# Editing a minibinder against a MaoC family dehydratase domain

A methionine on a target helix sat where the two parts of this interface met, touched by both a strand and a helix of the binder. The target was a MaoC family dehydratase N-terminal domain-containing protein from a Candidatus Jordarchaeia archaeon, and its partner was a 75-residue minibinder. Every structure and every shift in binding came from computation, not measurement.

Target sequence: MSYSGKTFPEFKVGDKLVSPSITVTESHITLFAGLSGDFNPLHTNEEFAQKMPFKGRIAHGMLTVSMESGFIGMLLAGTAIAFLEAEYKFKAPVKINDTIHTELEVAETKPVQKYDGGIVKFNMQIKNQRGETVVEGYATVMVSNKRPS

Starting binder sequence: MEVDPSVKITVDEDGNVTMRATVRIRDDDGNEIVLEIEFRGNIKGSLAAFEALLLARSGELSREIDLAWMIKAAS

Here is the predicted structure of the unmutated complex.
Amino acid sequence: MSYSGKTFPEFKVGDKLVSPSITVTESHITLFAGLSGDFNPLHTNEEFAQKMPFKGRIAHGMLTVSMESGFIGMLLAGTAIAFLEAEYKFKAPVKINDTIHTELEVAETKPVQKYDGGIVKFNMQIKNQRGETVVEGYATVMVSNKRPS
Amino acid sequence: MEVDPSVKITVDEDGNVTMRATVRIRDDDGNEIVLEIEFRGNIKGSLAAFEALLLARSGELSREIDLAWMIKAAS
Repeated sequence: MSYSGKTFPEFKVGDKLVSPSITVTESHITLFAGLSGDFNPLHTNEEFAQKMPFKGRIAHGMLTVSMESGFIGMLLAGTAIAFLEAEYKFKAPVKINDTIHTELEVAETKPVQKYDGGIVKFNMQIKNQRGETVVEGYATVMVSNKRPS
Repeated sequence: MEVDPSVKITVDEDGNVTMRATVRIRDDDGNEIVLEIEFRGNIKGSLAAFEALLLARSGELSREIDLAWMIKAAS
């Protein structure tokens, strides 16, 4: 037994799941800039970013989303059959040193016999330490009825 | 002036991926400008391949979100 991800029958519409909180650090932003190739001064130049209304460097929008994707990935470790769809609406920038977490609610479940599993739709919000929603949207994943091994 | 950045990602049964960044800009008179970029690819249905494709395109998707923040800051 090597993975303990949730299986399709373990999800019920209305279930709520909350990730650990993570502080978005200079290291996260610098590593993501290197990985993505996006060195826009909004993310990399504090003197430039301090002149903007948000007064300091901000995280790449896709860095913020990747942290949510990591939560779902671990939640479904070994049980995710396929990613199907996601939509992310960006409501506010995430500043360096903001602390964020993901809140999920199961919006839909639909058995799919062909895959020995089902489709789960998670409504999602990413919130900062002030309770503000910085991203909202959804993700839809095909989930197995059974854990591996 | 309202500026609404979003990203949508879909994968079909054959592993075809569409990644779209959209910025909707609406003025007080009800005029609307929609700016979109879209990437299409195929990942053969693998979650790992999907994550790799997302990382490879993350810079491009994020630049549209950055554009939205810059427009909002200038308004």

At the start, the binder's first strand paired with a target strand through backbone hydrogen bonds to target Leu84, Ala86, Tyr88 and Phe90. The binder's helix ran past that methionine, target Met62, toward target Leu42, His43 and Pro53. Each step was made on the template, meaning the best design so far, and compared with it.

## Step 1: p.Ile9Val + p.Met70Ser

With p.Ile9Val + p.Met70Ser, the interaction was predicted to weaken, and the template stayed. Binder Val9 kept the isoleucine's contacts with target Phe83 and Ala86. Binder Met70 had rested against target Leu42 and Met52, whereas the short serine only grazed Leu42. Both side chains shrank, so either could have been responsible.

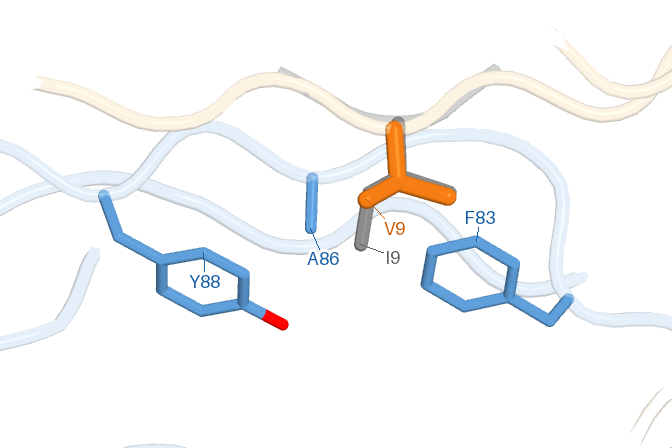
The edit p.Ile9Val is shown near target Phe83, Ala86 and Tyr88, with the old side chain gray, the new one orange and target residues blue. Throughout, dashed lines are the polar contacts of just the one model drawn; only those that persist from model to model count as bonds in the text.

## Step 2: p.Val7Met + p.Leu47Met + p.Asp66Lys

The modelled effect of these edits was reduced target engagement, so none was kept. Binder Lys66 turned a like-charge pairing with target Asp38 into a salt bridge, normally a favorable exchange. However, binder Met7 lost the valine's contact with target Phe90, Met47 had no lasting partner, and binder Leu61 and Ser62 let go of target Met62. Those losses may have outweighed the salt bridge.

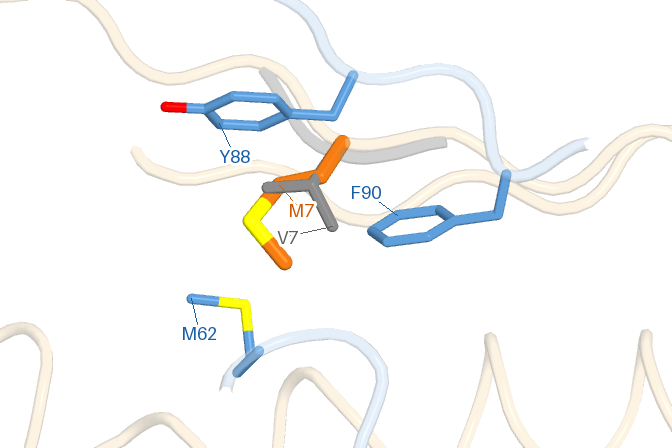
The edit p.Val7Met is shown with target Met62, Tyr88 and Phe90.

## Step 3: p.Ser6Ala + p.Leu54Phe + p.Ala73Ser

This trio left predicted affinity about as it was, and the template stood. Binder positions 6 and 73 still touched target Lys89 and Pro53, respectively. The binder's new Phe54 leaned on target Met62, which the leucine had only brushed, but the added contact brought no evident net gain.

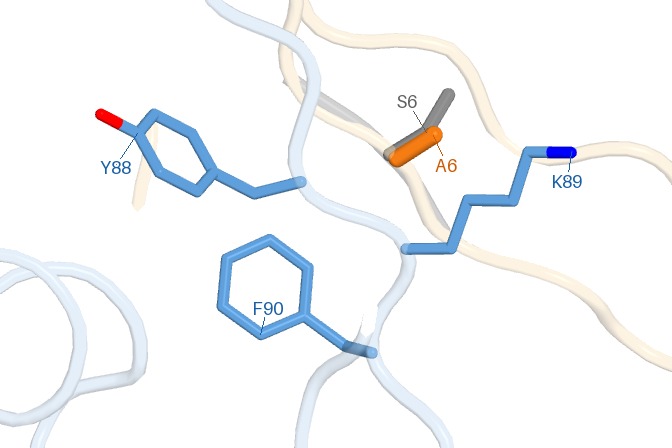
The edit p.Ser6Ala appears beside target Tyr88, Lys89 and Phe90.

## Step 4: p.Phe50Leu + p.Ser62Asp

Owing to p.Phe50Leu + p.Ser62Asp, the computed interaction was reinforced, and both edits entered the template. Binder Leu50 took over the contact with target Phe83. Binder Ser62 had hydrogen-bonded to the backbone of target Met62; the aspartate bonded to the backbones of both Gly61 and Met62, added a bond to target His43, and nestled against His60 and Met62.

Backbone NH groups at the start of a helix often lack partners, and a carboxylate can accept several hydrogen bonds at once. That plausibly explained the gain despite the nearby negative charge of target Asp38, although neither edit was made alone.

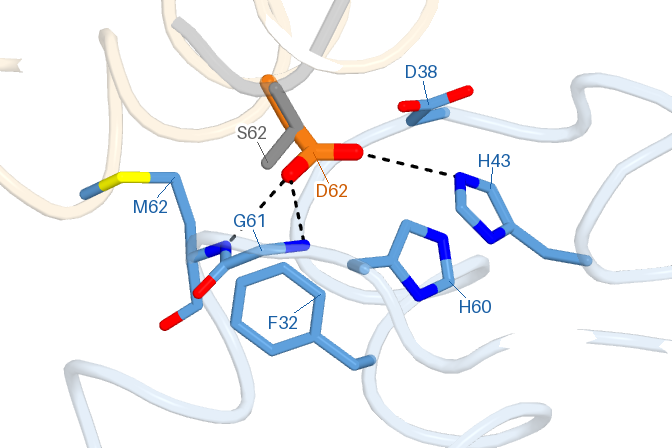
The edit p.Ser62Asp is shown among target Phe32, Asp38, His43, His60, Gly61 and Met62.

## Step 5: p.Ser6Gln + p.Ser58Met + p.Ile65Leu

Under these edits, predicted engagement fell below the template's, and they were dropped. Binder Gln6 added a hydrogen bond to target Glu87, although binder Lys8 lost its contact there. Binder Met58 pressed on target Phe32 and Met62, which serine had scarcely reached, and binder Leu65 kept the isoleucine's partners. The contacts did not readily explain the decline.

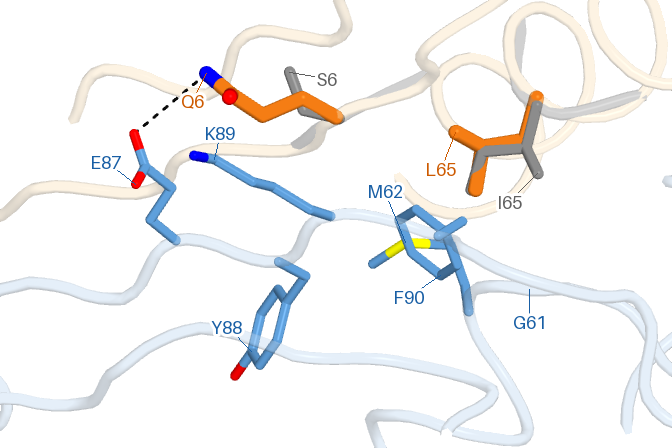
The edits p.Ile65Leu and p.Ser6Gln appear with target Gly61, Met62, Glu87, Lys89 and Phe90.

## Step 6: p.Ala49Lys + p.Glu64Met

The pair p.Ala49Lys + p.Glu64Met improved predicted affinity and was carried forward. Neither helix position held a lasting target contact before or after, so direct contacts offered no explanation. Both edits made the binder less negative, but any benefit from that remained conjecture.

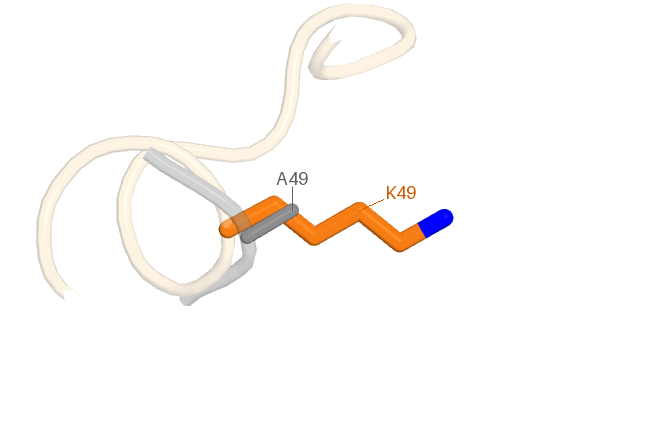
The edit p.Ala49Lys is shown with no target residue close enough to draw.

## Step 7: p.Ser6Leu + p.Val7Ala + p.Asp62Ala

Due to these edits, the modelled interaction was severely undermined, and the template was retained. Binder Leu6 added contact with target Glu87, but Ala7 no longer reached target Met62. Binder Ala62 lost all the aspartate's hydrogen bonds, and binder Ile65 parted from target Gly61 and Met62. A methyl group cannot accept hydrogen bonds, so the helix had probably lost an anchor while neighboring packing thinned.

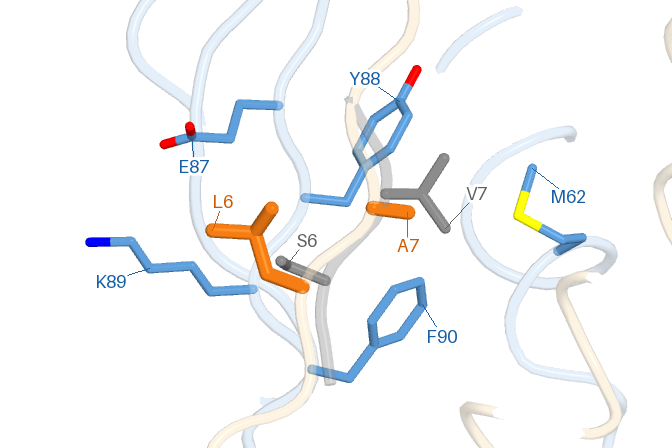
The edits p.Val7Ala and p.Ser6Leu appear with target Met62 and Glu87 through Phe90.

## Step 8: p.Leu47Phe + p.Asp62Gln + p.Asp66His

The computed effect of this set was a large drop in engagement, and it was discarded. Binder Gln62 kept the hydrogen bond to target Gly61 but lost those to Met62 and His43. Binder His66 also gave up a bond to target His43, touching only Leu42, and binder Phe47 lost the leucine's contact with target Ala82. The two aspartates seemed better matched to this polar patch.

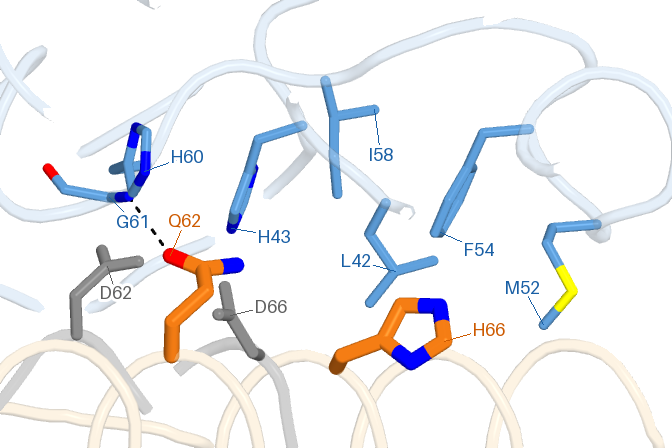
The edits p.Asp62Gln and p.Asp66His are shown near target Leu42, His43, His60 and Gly61.

## Step 9: p.Val11Ile + p.Trp69Phe

The pair p.Val11Ile + p.Trp69Phe weakened predicted affinity and was not kept. Binder Ile11 preserved the valine's contacts. Binder Trp69 had spanned target Ile58, Phe90, Ala92 and Pro93, while phenylalanine reached only the last two. The smaller ring probably covered too little of this hydrophobic surface.

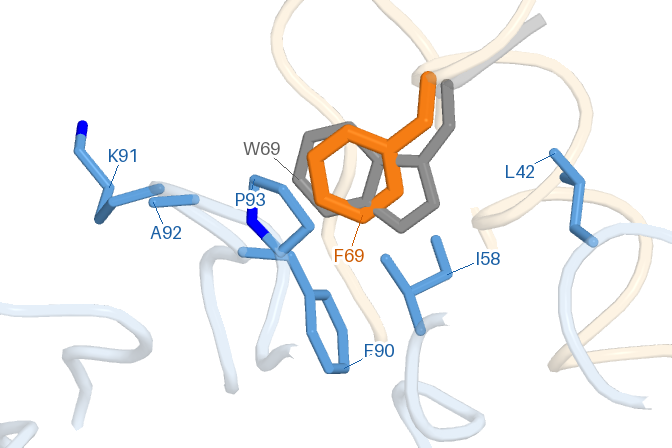
The edit p.Trp69Phe appears among target Ile58, Phe90, Ala92 and Pro93.

## Step 10: p.Leu50Ala + p.Lys72Leu

With p.Leu50Ala + p.Lys72Leu, the interaction was expected to loosen, so the template stayed. Binder Ala50 fell short of target Phe83, and binder Leu72 lost only a glancing contact with target Lys91. Uncovering the aromatic ring seemed the likelier cost, since both leucine and phenylalanine at position 50 had reached it.

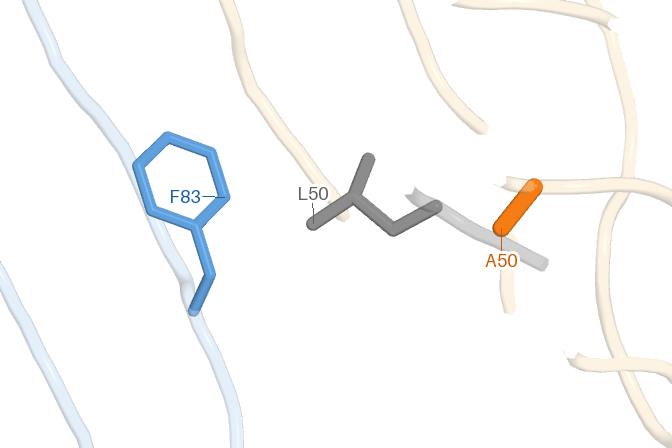
The edit p.Leu50Ala is shown beside target Phe83.

## Step 11: p.Ile43Thr + p.Lys44Asn + p.Glu51Asp

These edits raised modelled engagement above the template's, and all three were adopted. Binder positions 43 and 44 lay in a loop and 51 in the helix, none in sustained contact with the target before or after. An effect on the binder's own fold was possible, but the contacts left the gain unexplained.

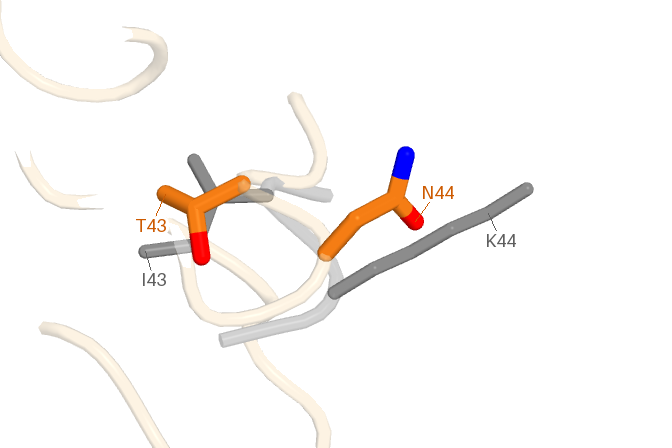
The edits p.Ile43Thr and p.Lys44Asn are shown with no target residue within drawing distance.

## Step 12: p.Gly59Tyr + p.Asp62Glu + p.Ile65Lys

This combination sharply weakened predicted affinity and was set aside. Binder Glu62 kept the backbone bonds but lost target His43, while binder positions 7, 62 and 65 all stopped packing against target Met62. Binder Tyr59 gained packing, and Arg63 a salt bridge, with target Asp38. These gains apparently could not offset a longer acid and a charged lysine in a hydrophobic position.

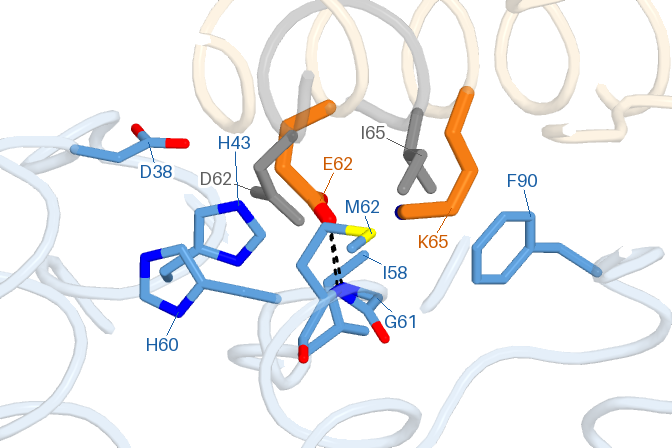
The edits p.Asp62Glu and p.Ile65Lys appear with target Asp38, His43, His60, Gly61, Met62 and Phe90.

## Step 13: p.Val11Met + p.Ile65Trp + p.Ala73Ser

Because of these edits, the computed interaction became much weaker, and the template stood. Binder Met11 and Ser73 kept their predecessors' contacts. Binder Trp65 still touched target Gly61 and Phe90 but lost Met62, as did binder Val7, and binder Arg63 lost its bond to the backbone of target Gly37. The bulky indole may have disturbed a space that isoleucine fitted closely.

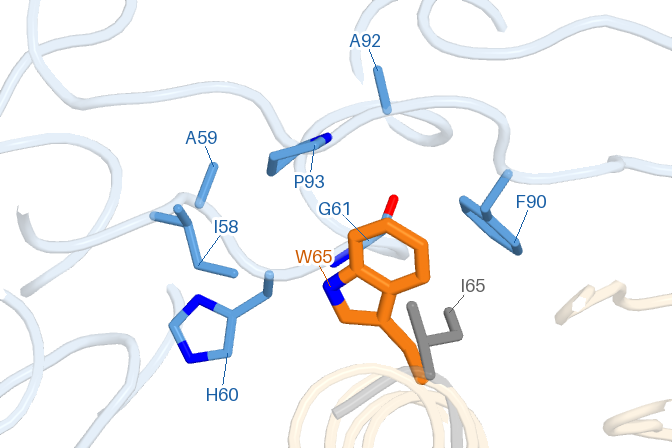
The edit p.Ile65Trp is shown near target Ile58, His60, Gly61 and Phe90.

## Step 14: p.Arg63Ser + p.Met70Glu

Predicted engagement after p.Arg63Ser + p.Met70Glu was comparable to the template's, and neither edit was kept. Binder Ser63 lost the bond to target Gly37. Binder Glu70 retained target Leu42 and traded Phe48 and Met52 for a hydrogen bond to Asn40, while binder Ala73 picked up Met52. The new contacts may have balanced the lost ones.

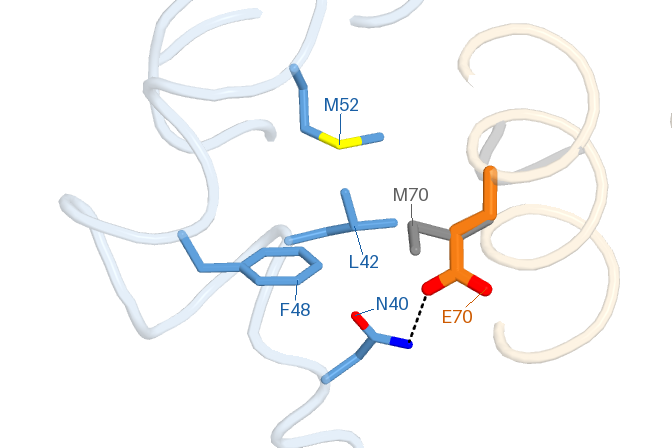
The edit p.Met70Glu appears with target Asn40, Leu42, Phe48 and Met52.

## Step 15: p.Pro5Leu + p.Ile65Ser

The pair p.Pro5Leu + p.Ile65Ser greatly lowered computed affinity and was dropped. Binder Leu5 held target Phe90 as proline had. Binder Ser65 lost target Met62 and Phe90 and only skimmed Gly61, and binder Trp69 also left Phe90. A small polar side chain probably left a gap in this hydrophobic cluster.

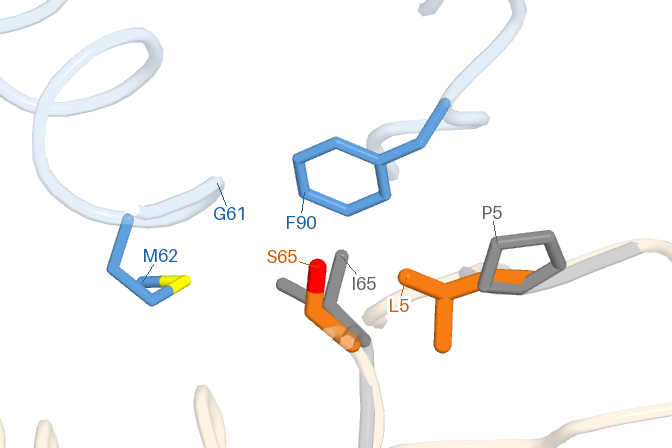
The edits p.Pro5Leu and p.Ile65Ser are shown with target Gly61, Met62 and Phe90.

## Step 16: p.Lys8Arg + p.Thr43Ser

With p.Lys8Arg + p.Thr43Ser, the modelled interaction was essentially undisturbed, and the template remained. Binder Arg8 reproduced the lysine's salt bridge to target Glu85 and its contact with Glu87, suggesting that either positive side chain served. Binder position 43 still had no stable partner on the target.

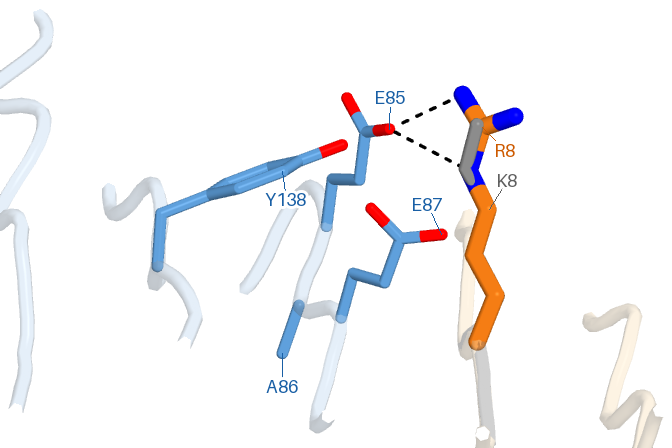
The edit p.Lys8Arg appears beside target Glu85, Ala86, Glu87 and Tyr138.

## Step 17: p.Asp62Glu + p.Trp69Arg

The predicted effect of p.Asp62Glu + p.Trp69Arg was poorer engagement, so both were discarded. Binder Glu62 again kept the backbone bonds but missed target His43. Binder Arg69 touched target Ile58 and Pro93 but lost Phe90 and Ala92, and binder Val7 slipped off target Met62. Both the acid's extra length and the missing aromatic face could have contributed.

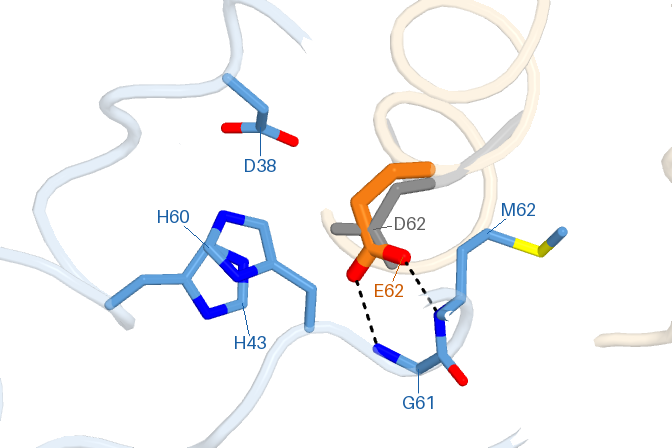
The edit p.Asp62Glu is shown among target Asp38, His43, His60, Gly61 and Met62.

## Step 18: p.Leu35Pro + p.Lys72Leu

This pair left expected affinity about the same and was not adopted. Binder position 35, in the third strand, made no lasting target contact either way, and binder Leu72 again lost only a faint touch on target Lys91. Its tolerance here pointed toward p.Leu50Ala as the cost in step 10.

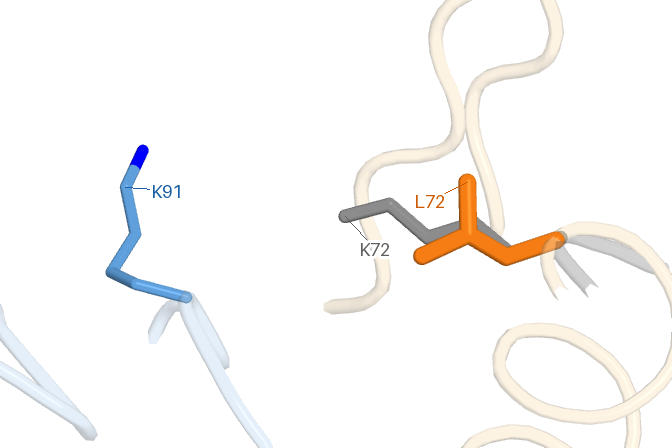
The edit p.Lys72Leu is shown beside target Lys91.

## The resulting design and the target's preferences

The best design was the template formed in step 11, predicted to bind far better than the start, with a confidently modelled interface. It carried p.Ile43Thr + p.Lys44Asn + p.Ala49Lys + p.Phe50Leu + p.Glu51Asp + p.Ser62Asp + p.Glu64Met.

Final binder sequence: MEVDPSVKITVDEDGNVTMRATVRIRDDDGNEIVLEIEFRGNTNGSLAKLDALLLARSGELDRMIDLAWMIKAAS

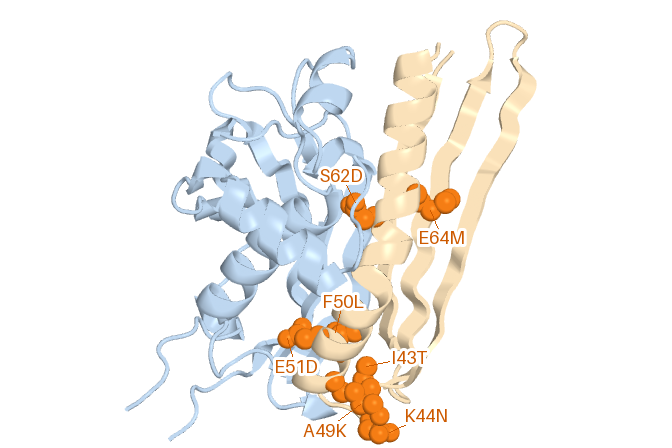
The whole final complex is shown with the target pale blue, the binder pale orange and side chains that differ from the start as orange spheres.

Because edits always came in groups, preferences at single positions remained inferences, and two gains arose away from direct contacts. The predictions favored a binder strand spanning positions 5 to 11, paired with the target's strand, with valine at 7 and lysine or arginine at 8 facing target Glu85. On the binder's helix, they favored a hydrophobic side chain at 50 long enough to reach target Phe83, Asp62 bonded to target His43 and the Gly61 and Met62 backbone, and Asp66 also bonded to His43. Binder Ile65 and Trp69 supplied hydrophobic packing around target Phe90.

The changes to avoid, by these predictions, were shrinking binder position 50 to alanine, replacing Val7, Asp66 or Trp69, and above all lengthening or neutralizing Asp62 or making position 65 charged, bulky, or small and polar.